How can an antibody cover a patch of aromatic and aliphatic side chains while also accommodating the charged groups among them? That is the problem posed by this site on an Actinomycetes pyridoxamine 5'-phosphate oxidase N-terminal domain-containing protein, where helices, strands and loops present phenylalanine, tryptophan and leucine alongside arginine and lysine.

Target sequence: MITELGEGKYLLLTTFRKDGTPVPTPVWVVPGESDDVIYAWSARDTGKVKRIRRNGDVEIGPCDVRGNPKGASVKAHAALVDDDESDVVRSRISKKYGLFGWFTVFGSKLRRGRTGSVGIRITGAS

Starting antibody Fv: VH: EVQLVQSGAEVKKPGASVKVSCKASGYSIRVYLFHWVRQAPGQGLEWIGYIFPGARKTTYRRKFQGRVTMTADTSTSTVYMELSSLRSEDTAVYYCARTTVEEPTPFEYYWGQGTLVTVSS VL: DVQVTQSPSSLSASVGDRVTITCRSSQSLDEKNPVNNLSWYLHKPGKAPQLLIYEISNRASGVPDRFSGSGSGTDFTLTISSLQPEDFATYYCQQIYSVPFTFGQGTKVEIK

Predicted starting complex, target first:
Amino acid sequence: MITELGEGKYLLLTTFRKDGTPVPTPVWVVPGESDDVIYAWSARDTGKVKRIRRNGDVEIGPCDVRGNPKGASVKAHAALVDDDESDVVRSRISKKYGLFGWFTVFGSKLRRGRTGSVGIRITGAS
Amino acid sequence: EVQLVQSGAEVKKPGASVKVSCKASGYSIRVYLFHWVRQAPGQGLEWIGYIFPGARKTTYRRKFQGRVTMTADTSTSTVYMELSSLRSEDTAVYYCARTTVEEPTPFEYYWGQGTLVTVSS
Amino acid sequence: DVQVTQSPSSLSASVGDRVTITCRSSQSLDEKNPVNNLSWYLHKPGKAPQLLIYEISNRASGVPDRFSGSGSGTDFTLTISSLQPEDFATYYCQQIYSVPFTFGQGTKVEIK
């Protein structure tokens, strides 16, 4: 089930403020190494990344590019990965999203540097 | 918002070259993809190629290989398209257009105003 | 190279008519690649092209509900359910699956 979300077009990643307020954001997504792991990618200096550092309990579901839901959300756990694993995530994003994936990853490196973006490991909750 | 401003209309003879400019105000062009598209009178839109200045990468449609050169000057935030060995069939309005390469956004062009190039004897 | 071919090249229609325009690609477009597939544009003389449909079936911001896109593989359709006076224009599909990012030859929609 969660693997299929990693093969979809976009992931709606819902993170939570300290007061419990949900903040849904669309992200690019790739399959992970097993049926219960997917990866997202984001600029490091964003609210979703700050919220994940504090609380990795998230909801995930399919969406369009603007974040309109295309199905039910499920509970999951998100954690930031280190810089080496983030390189692998960026490479996978480049491959999945074609030329525009490559341009986006390369443009992010020009704008923010290698450590200005980060991979997010997302695991399903059983 | 940022506008793309193209150079003015040009009249050229067959065999000459034309260089059209496209100036982007207020930002670095290195993180954007710039496309060139033309429309000849009574014809459809024709994609010519792109330049990604930050990667120094160009790609041209095969029919234009050898006649088109796209360049960028990051210090003046300007991209250029030069088309050589002009023929009457090259008479067209030439558009530059940029796309944002941010996660995740719809693929969408932000167009310049167009530049009429007329090739006549 | 991936070519896209539109049909018809032109059509005449009245306000209120349902209009269907097709676009066929020379190769199947991979729908699992969410940005590198097919878009539809409206173009009027003296104006820049306007995005109508992206990623095969999604309406761009501000595009009325009468515009819809569908299709998969090699066959794609733009439908205008009830033609309005402002819809008389030339329509293009464009594939962004692979370079070169080719446009269809266009479909001119004229008032009858």

Binder residues are marked HC (heavy chain) or LC (light chain) and numbered sequentially along each chain; unmarked residues belong to the target. All structures, and all effects on binding judged from them, are computed rather than measured. Each candidate is built from the running best, initially the starting Fv.

Problem: What does LC I96V, in CDR-L3, do?

Solution: It is predicted to be tolerated, and the running best stays. Neither isoleucine nor the shorter valine holds a steady target contact. Elsewhere LC V35 gains contacts with K9 and Y10, to no net benefit.

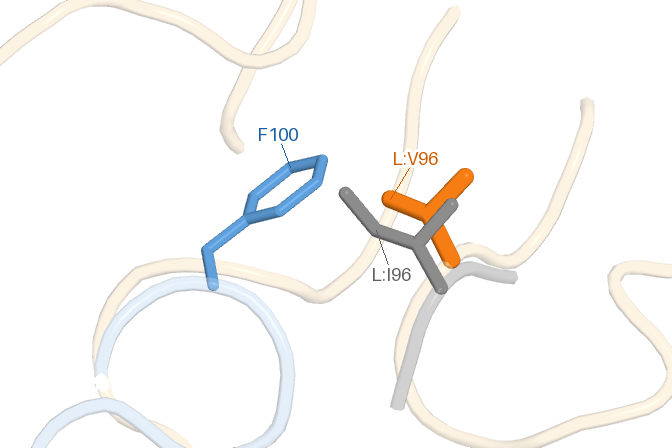
LC I96V is shown near target F100, with the old side chain gray, the new one orange and target residues blue. Here and below, any dashes link polar atoms that lie close in one sampled model; a bond that most other predictions lack is treated as absent in the text.

Problem: How does the larger ring of HC Y50W fare in CDR-H2?

Solution: Predicted affinity is about unchanged, so tyrosine stays. Tyrosine rests against F103, and tryptophan keeps that contact while also reaching L99. Touching more hydrophobic surface does not automatically improve a design.

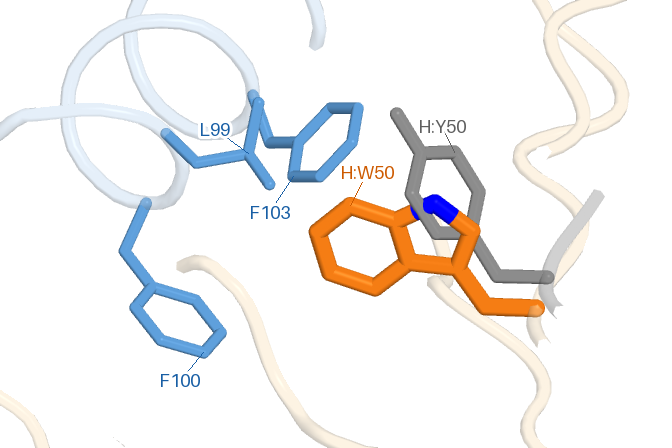
HC Y50W is shown with target L99, F100 and F103.

Problem: What follows from reversing a CDR-H3 charge with HC E103R?

Solution: The candidate ranks worse and is dropped. Glutamate lies against W41, whereas the arginine variant cannot be placed reliably. A longer, positive side chain may be unwelcome in a loop that binds R111, but this is only an inference.

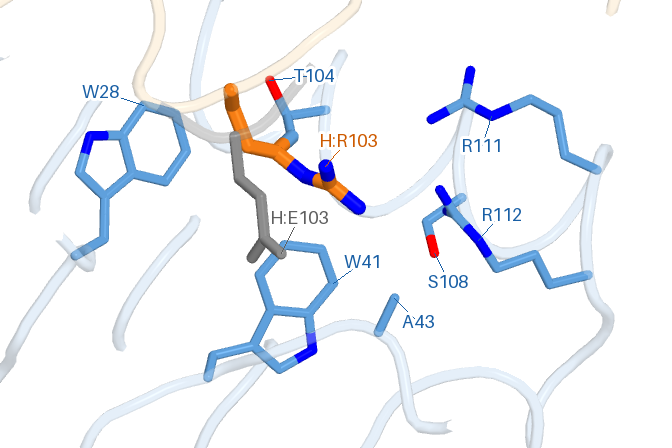
HC E103R is shown with target residues including W28, W41 and R111.

Problem: What happens when HC F52A, HC G54V and HC E102Y come together?

Solution: Predicted affinity falls sharply. In the running best, HC F52 nestles among W102, F103 and F106, HC G54 grazes F106 and L110, and HC E102 forms a salt bridge with R111. The variant has no dependable placement. Removing both an aromatic ring and a paired charge plausibly hurts, though the mutations cannot be judged separately.

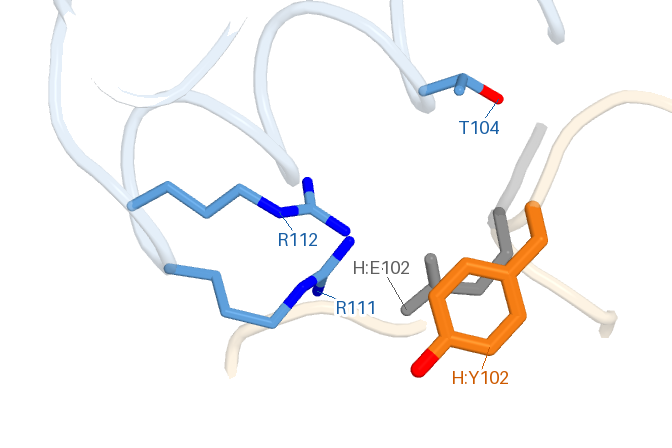
HC E102Y is overlaid on the earlier design's pose, beside target T104, R111 and R112.

Problem: How do HC E103I, LC N36Y and LC F101K fare as a set?

Solution: They make a far poorer predicted binder. Originally HC E103 touches W41, LC N36 hydrogen-bonds to the Y97 backbone, and LC F101 leans on L99. The new arrangement is uncertain. Lysine would bring a charge to a leucine contact, and tyrosine may not reproduce asparagine's hydrogen bond, but neither explanation is isolated.

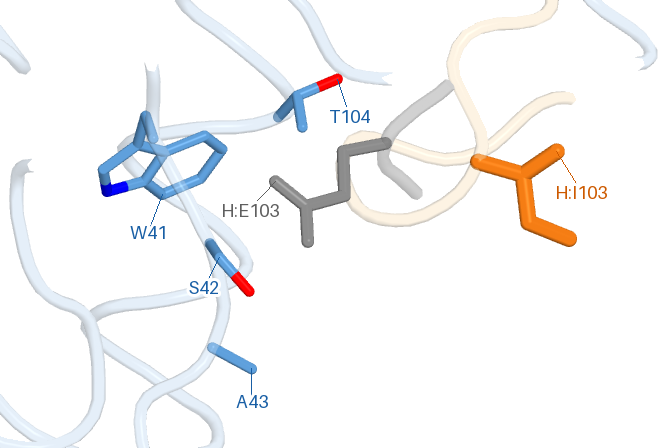
HC E103I is laid onto the earlier design's pose, near target W41, S42, A43 and T104.

Problem: What is the effect of HC L33Y, HC F52N and LC P34S?

Solution: They are predicted to be very damaging. HC L33 and HC F52 both meet F103, the latter also W102 and F106, while LC P34 touches K9 and Y97. No trustworthy pose emerges afterward. Each mutation adds a polar group, which may be costly to bury against largely nonpolar partners.

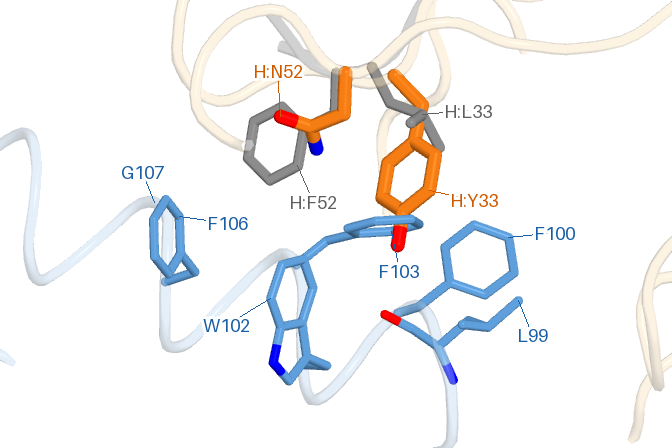
HC F52N and HC L33Y are overlaid on the earlier design's pose, with target residues including W102, F103 and F106.

Problem: What comes of HC L33I, HC V101F and HC P104F?

Solution: The candidate ranks better and becomes the running best, carrying all three forward. HC I33 keeps leucine's contact with F103. HC V101 touches F103 and makes a backbone hydrogen bond to T104; its replacement lies against F100, F103 and T104. HC F104 retains proline's partners, Y10, P26 and W28, and adds V27, although HC P106 loses V65. The larger rings probably fill this aromatic surface more fully, but the credit belongs to the set.

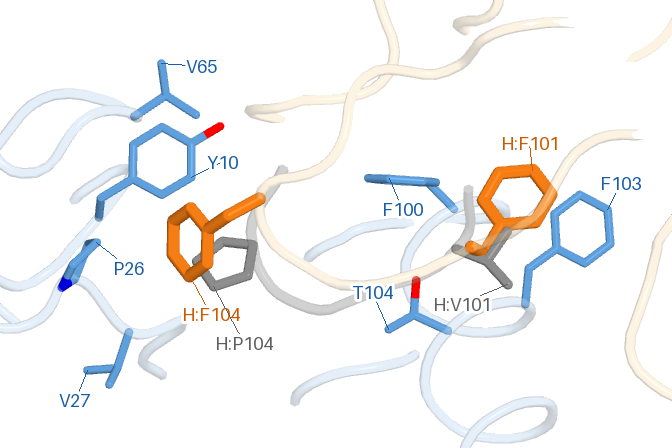
HC P104F and HC V101F are shown with target residues including Y10, P26, V27, F100 and F103.

Problem: How does the design respond to HC G54Y, HC T105K and LC N33S?

Solution: It ranks far worse. The original residues only skim the target: HC G54 at F106 and L110, HC T105 at F100, and LC N33 at K96, Y97 and G98. The variant cannot be positioned with confidence, and these faint contacts do not explain so large a loss.

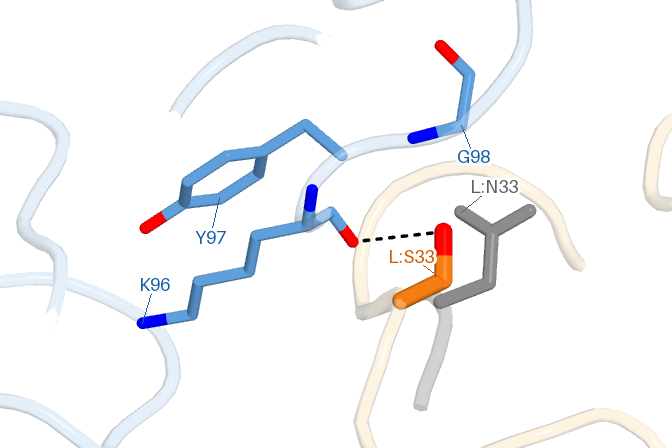
LC N33S is shown beside target K96, Y97 and G98.

Problem: What does LC N58F do in CDR-L2?

Solution: Predicted affinity rises greatly, and the mutation joins the running best. Asparagine only brushes V65, whereas phenylalanine spreads across D64, V65 and R66. Its ring probably covers the valine and the nonpolar parts of the charged neighbours. Elsewhere LC E55 gains V65 and LC I96 gains F100, while LC P34 loses K96.

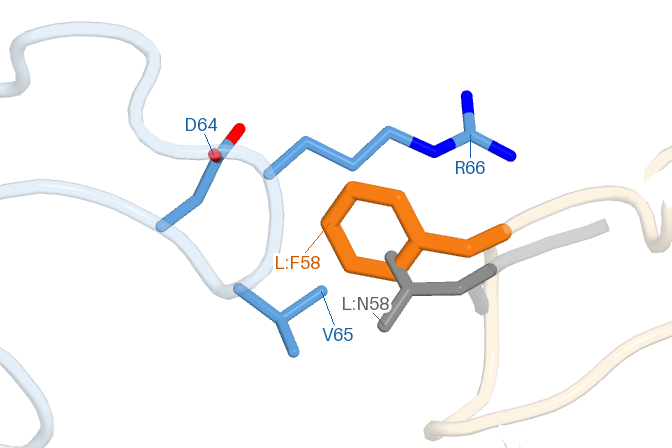
LC N58F is shown with target D64, V65 and R66.

Problem: Where do HC R30K, LC Y54R and LC F58P lead?

Solution: They are predicted to destabilize the complex severely. HC position 30 stays in faint contact with L110. LC Y54 hydrogen-bonds to R66, but arginine there sets one positive charge close to another. LC P58 gives up the ring's broad contact and scarcely reaches V65. Repulsion and lost packing are both plausible causes.

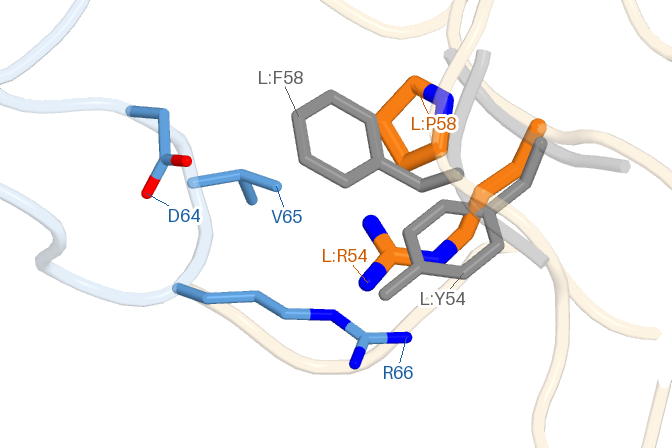
LC F58P and LC Y54R are shown with target D64, V65 and R66.

Problem: What does HC F52Q do on its own?

Solution: It yields a far poorer predicted binder. Phenylalanine contacts W102, F103, F106 and L110, while glutamine holds nothing steadily. The pose shifts: HC E103 loses W28, LC N36 loses F100, and LC P34 picks up K96. A flexible amide seems unable to replace a ring on this hydrophobic helix, consistent with the earlier candidates carrying alanine or asparagine here.

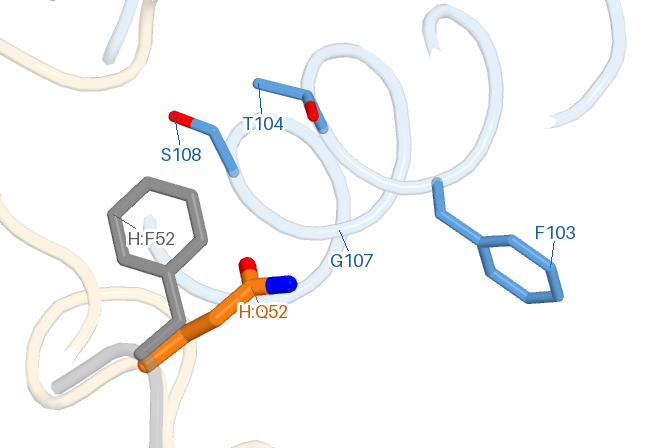
HC F52Q is shown with the old binder laid onto the new pose, near target F103, T104, G107 and S108.

Problem: How do HC R30D, HC E103D and LC F58W work out?

Solution: Predicted affinity falls steeply. In the running best, HC R30 grazes L110, HC E103 meets W28, W41 and T104, and LC F58 covers D64 through R66. The variant's contacts are too uncertain to read. Aspartate may be too short, tryptophan too bulky, or the charge reversal disruptive; this candidate cannot distinguish among them.

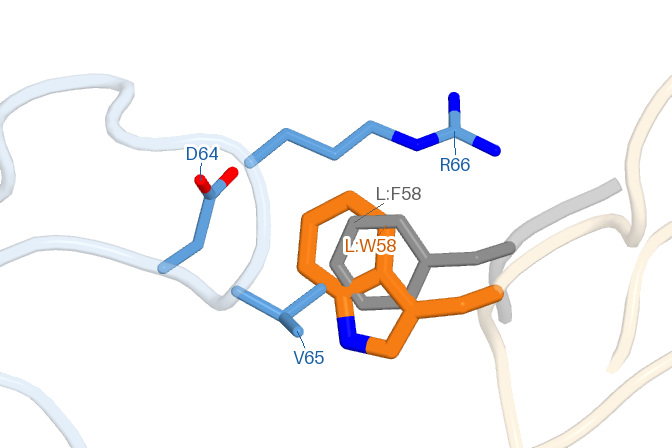
LC F58W is shown beside target D64, V65 and R66.

Problem: What results from HC E103G, HC F104G and HC F107Y, all in CDR-H3?

Solution: The candidate ranks far worse. HC G103 loses glutamate's hold on W28, W41 and T104. HC G104 keeps just a trace of contact with V65, where the ring also reaches Y10, P26, V27 and W28. HC Y107 preserves the contact with F100, though LC V35 loses its own. The glycines probably leave the surface uncovered and loosen the loop.

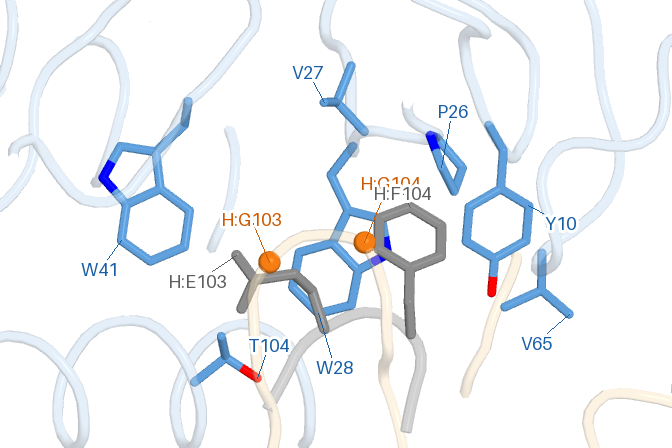
HC F104G and HC E103G are shown with target residues including Y10, W28, W41 and V65.

Problem: What happens with HC F101V, LC N33H and LC V35W?

Solution: The set is predicted to be tolerated, ranking about level, and is not kept. Back as valine, HC position 101 retains F103, loses F100 and moves its backbone hydrogen bond from T104 to R111. LC position 33 remains marginal near K96. LC W35 keeps Y97 but not Y10 or F100, and HC K57 loses W102. These contacts may be dispensable, or the mutations may offset one another.

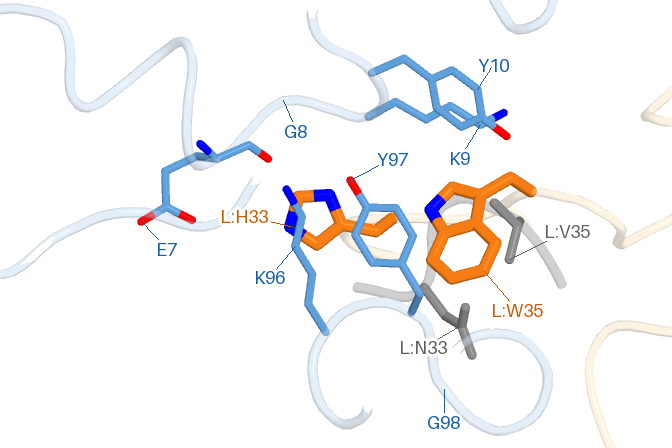
LC V35W and LC N33H are shown with target residues including K9, Y10, K96 and Y97.

Problem: What is the effect of HC F104G alone?

Solution: It is predicted to be highly damaging. The ring's packing against Y10, P26, V27, W28 and V65 dwindles to glancing contact with Y10, W28 and V65. HC A55 also loses W102, and LC Y54 its hydrogen bond to R66. New contacts, including those of HC E103 with V27 and the W28 backbone, do not compensate. The position appears to need a side chain that fills space or steadies the loop, as phenylalanine and proline can.

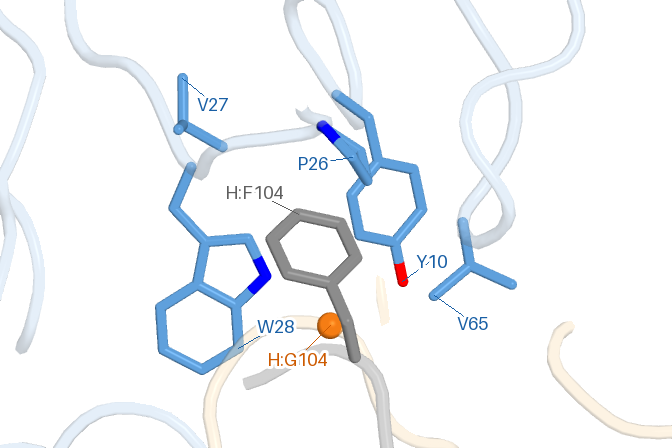
HC F104G is shown with target Y10, P26, V27, W28 and V65.

Problem: How does LC I96V fare in the present running best?

Solution: It again ranks about the same, so isoleucine stays. This time isoleucine touches F100 and valine loses that contact, which suggests that it contributes little.

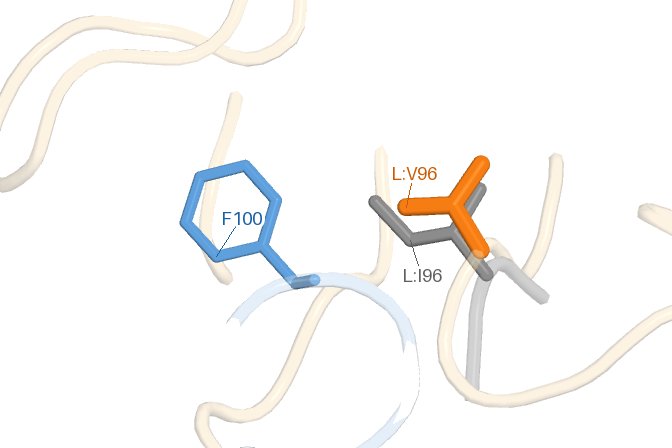
LC I96V is shown beside target F100.

The overall best carries HC L33I, HC V101F, HC P104F and LC N58F. It is a far better predicted binder than the starting Fv, and its interface is modelled with confidence.

Final sequence: VH: EVQLVQSGAEVKKPGASVKVSCKASGYSIRVYIFHWVRQAPGQGLEWIGYIFPGARKTTYRRKFQGRVTMTADTSTSTVYMELSSLRSEDTAVYYCARTTFEEFTPFEYYWGQGTLVTVSS VL: DVQVTQSPSSLSASVGDRVTITCRSSQSLDEKNPVNNLSWYLHKPGKAPQLLIYEISFRASGVPDRFSGSGSGTDFTLTISSLQPEDFATYYCQQIYSVPFTFGQGTKVEIK

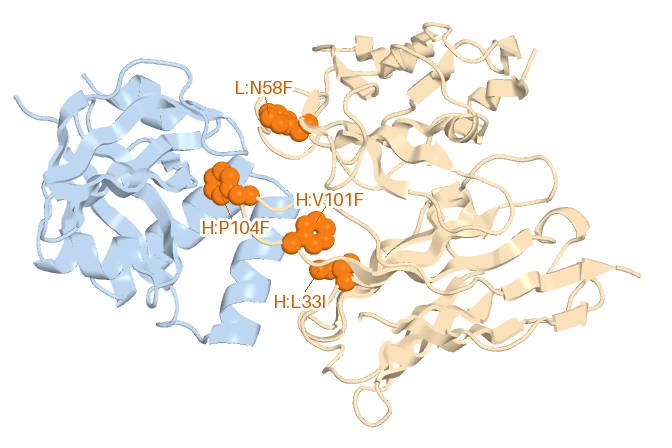
The whole final complex is shown with the target pale blue, the binder pale orange and side chains that differ from the start as orange spheres.

The predictions favor aromatic rings on three parts of this target: HC F52 on the helical face of W102, F103, F106 and L110; HC F104 against Y10, P26, V27, W28 and V65; and LC F58 across D64, V65 and R66. A single mutation supports each of these positions. HC I33 and HC F101 add nonpolar contact around F103, though their individual worth is unresolved, while HC position 50 accepts tyrosine or tryptophan and LC position 96 isoleucine or valine.

Around those rings, the favored design keeps complementary polar partners: HC E102 pairs with R111, LC Y54 hydrogen-bonds to R66, and LC E55 to Y10, although none is tested alone. Glutamate remains the choice at HC position 103, since every candidate that replaces it ranks worse. The predictions argue against small or polar residues at HC position 52, glycine at HC position 104, arginine at HC position 103 and, less certainly, a positive charge facing R66.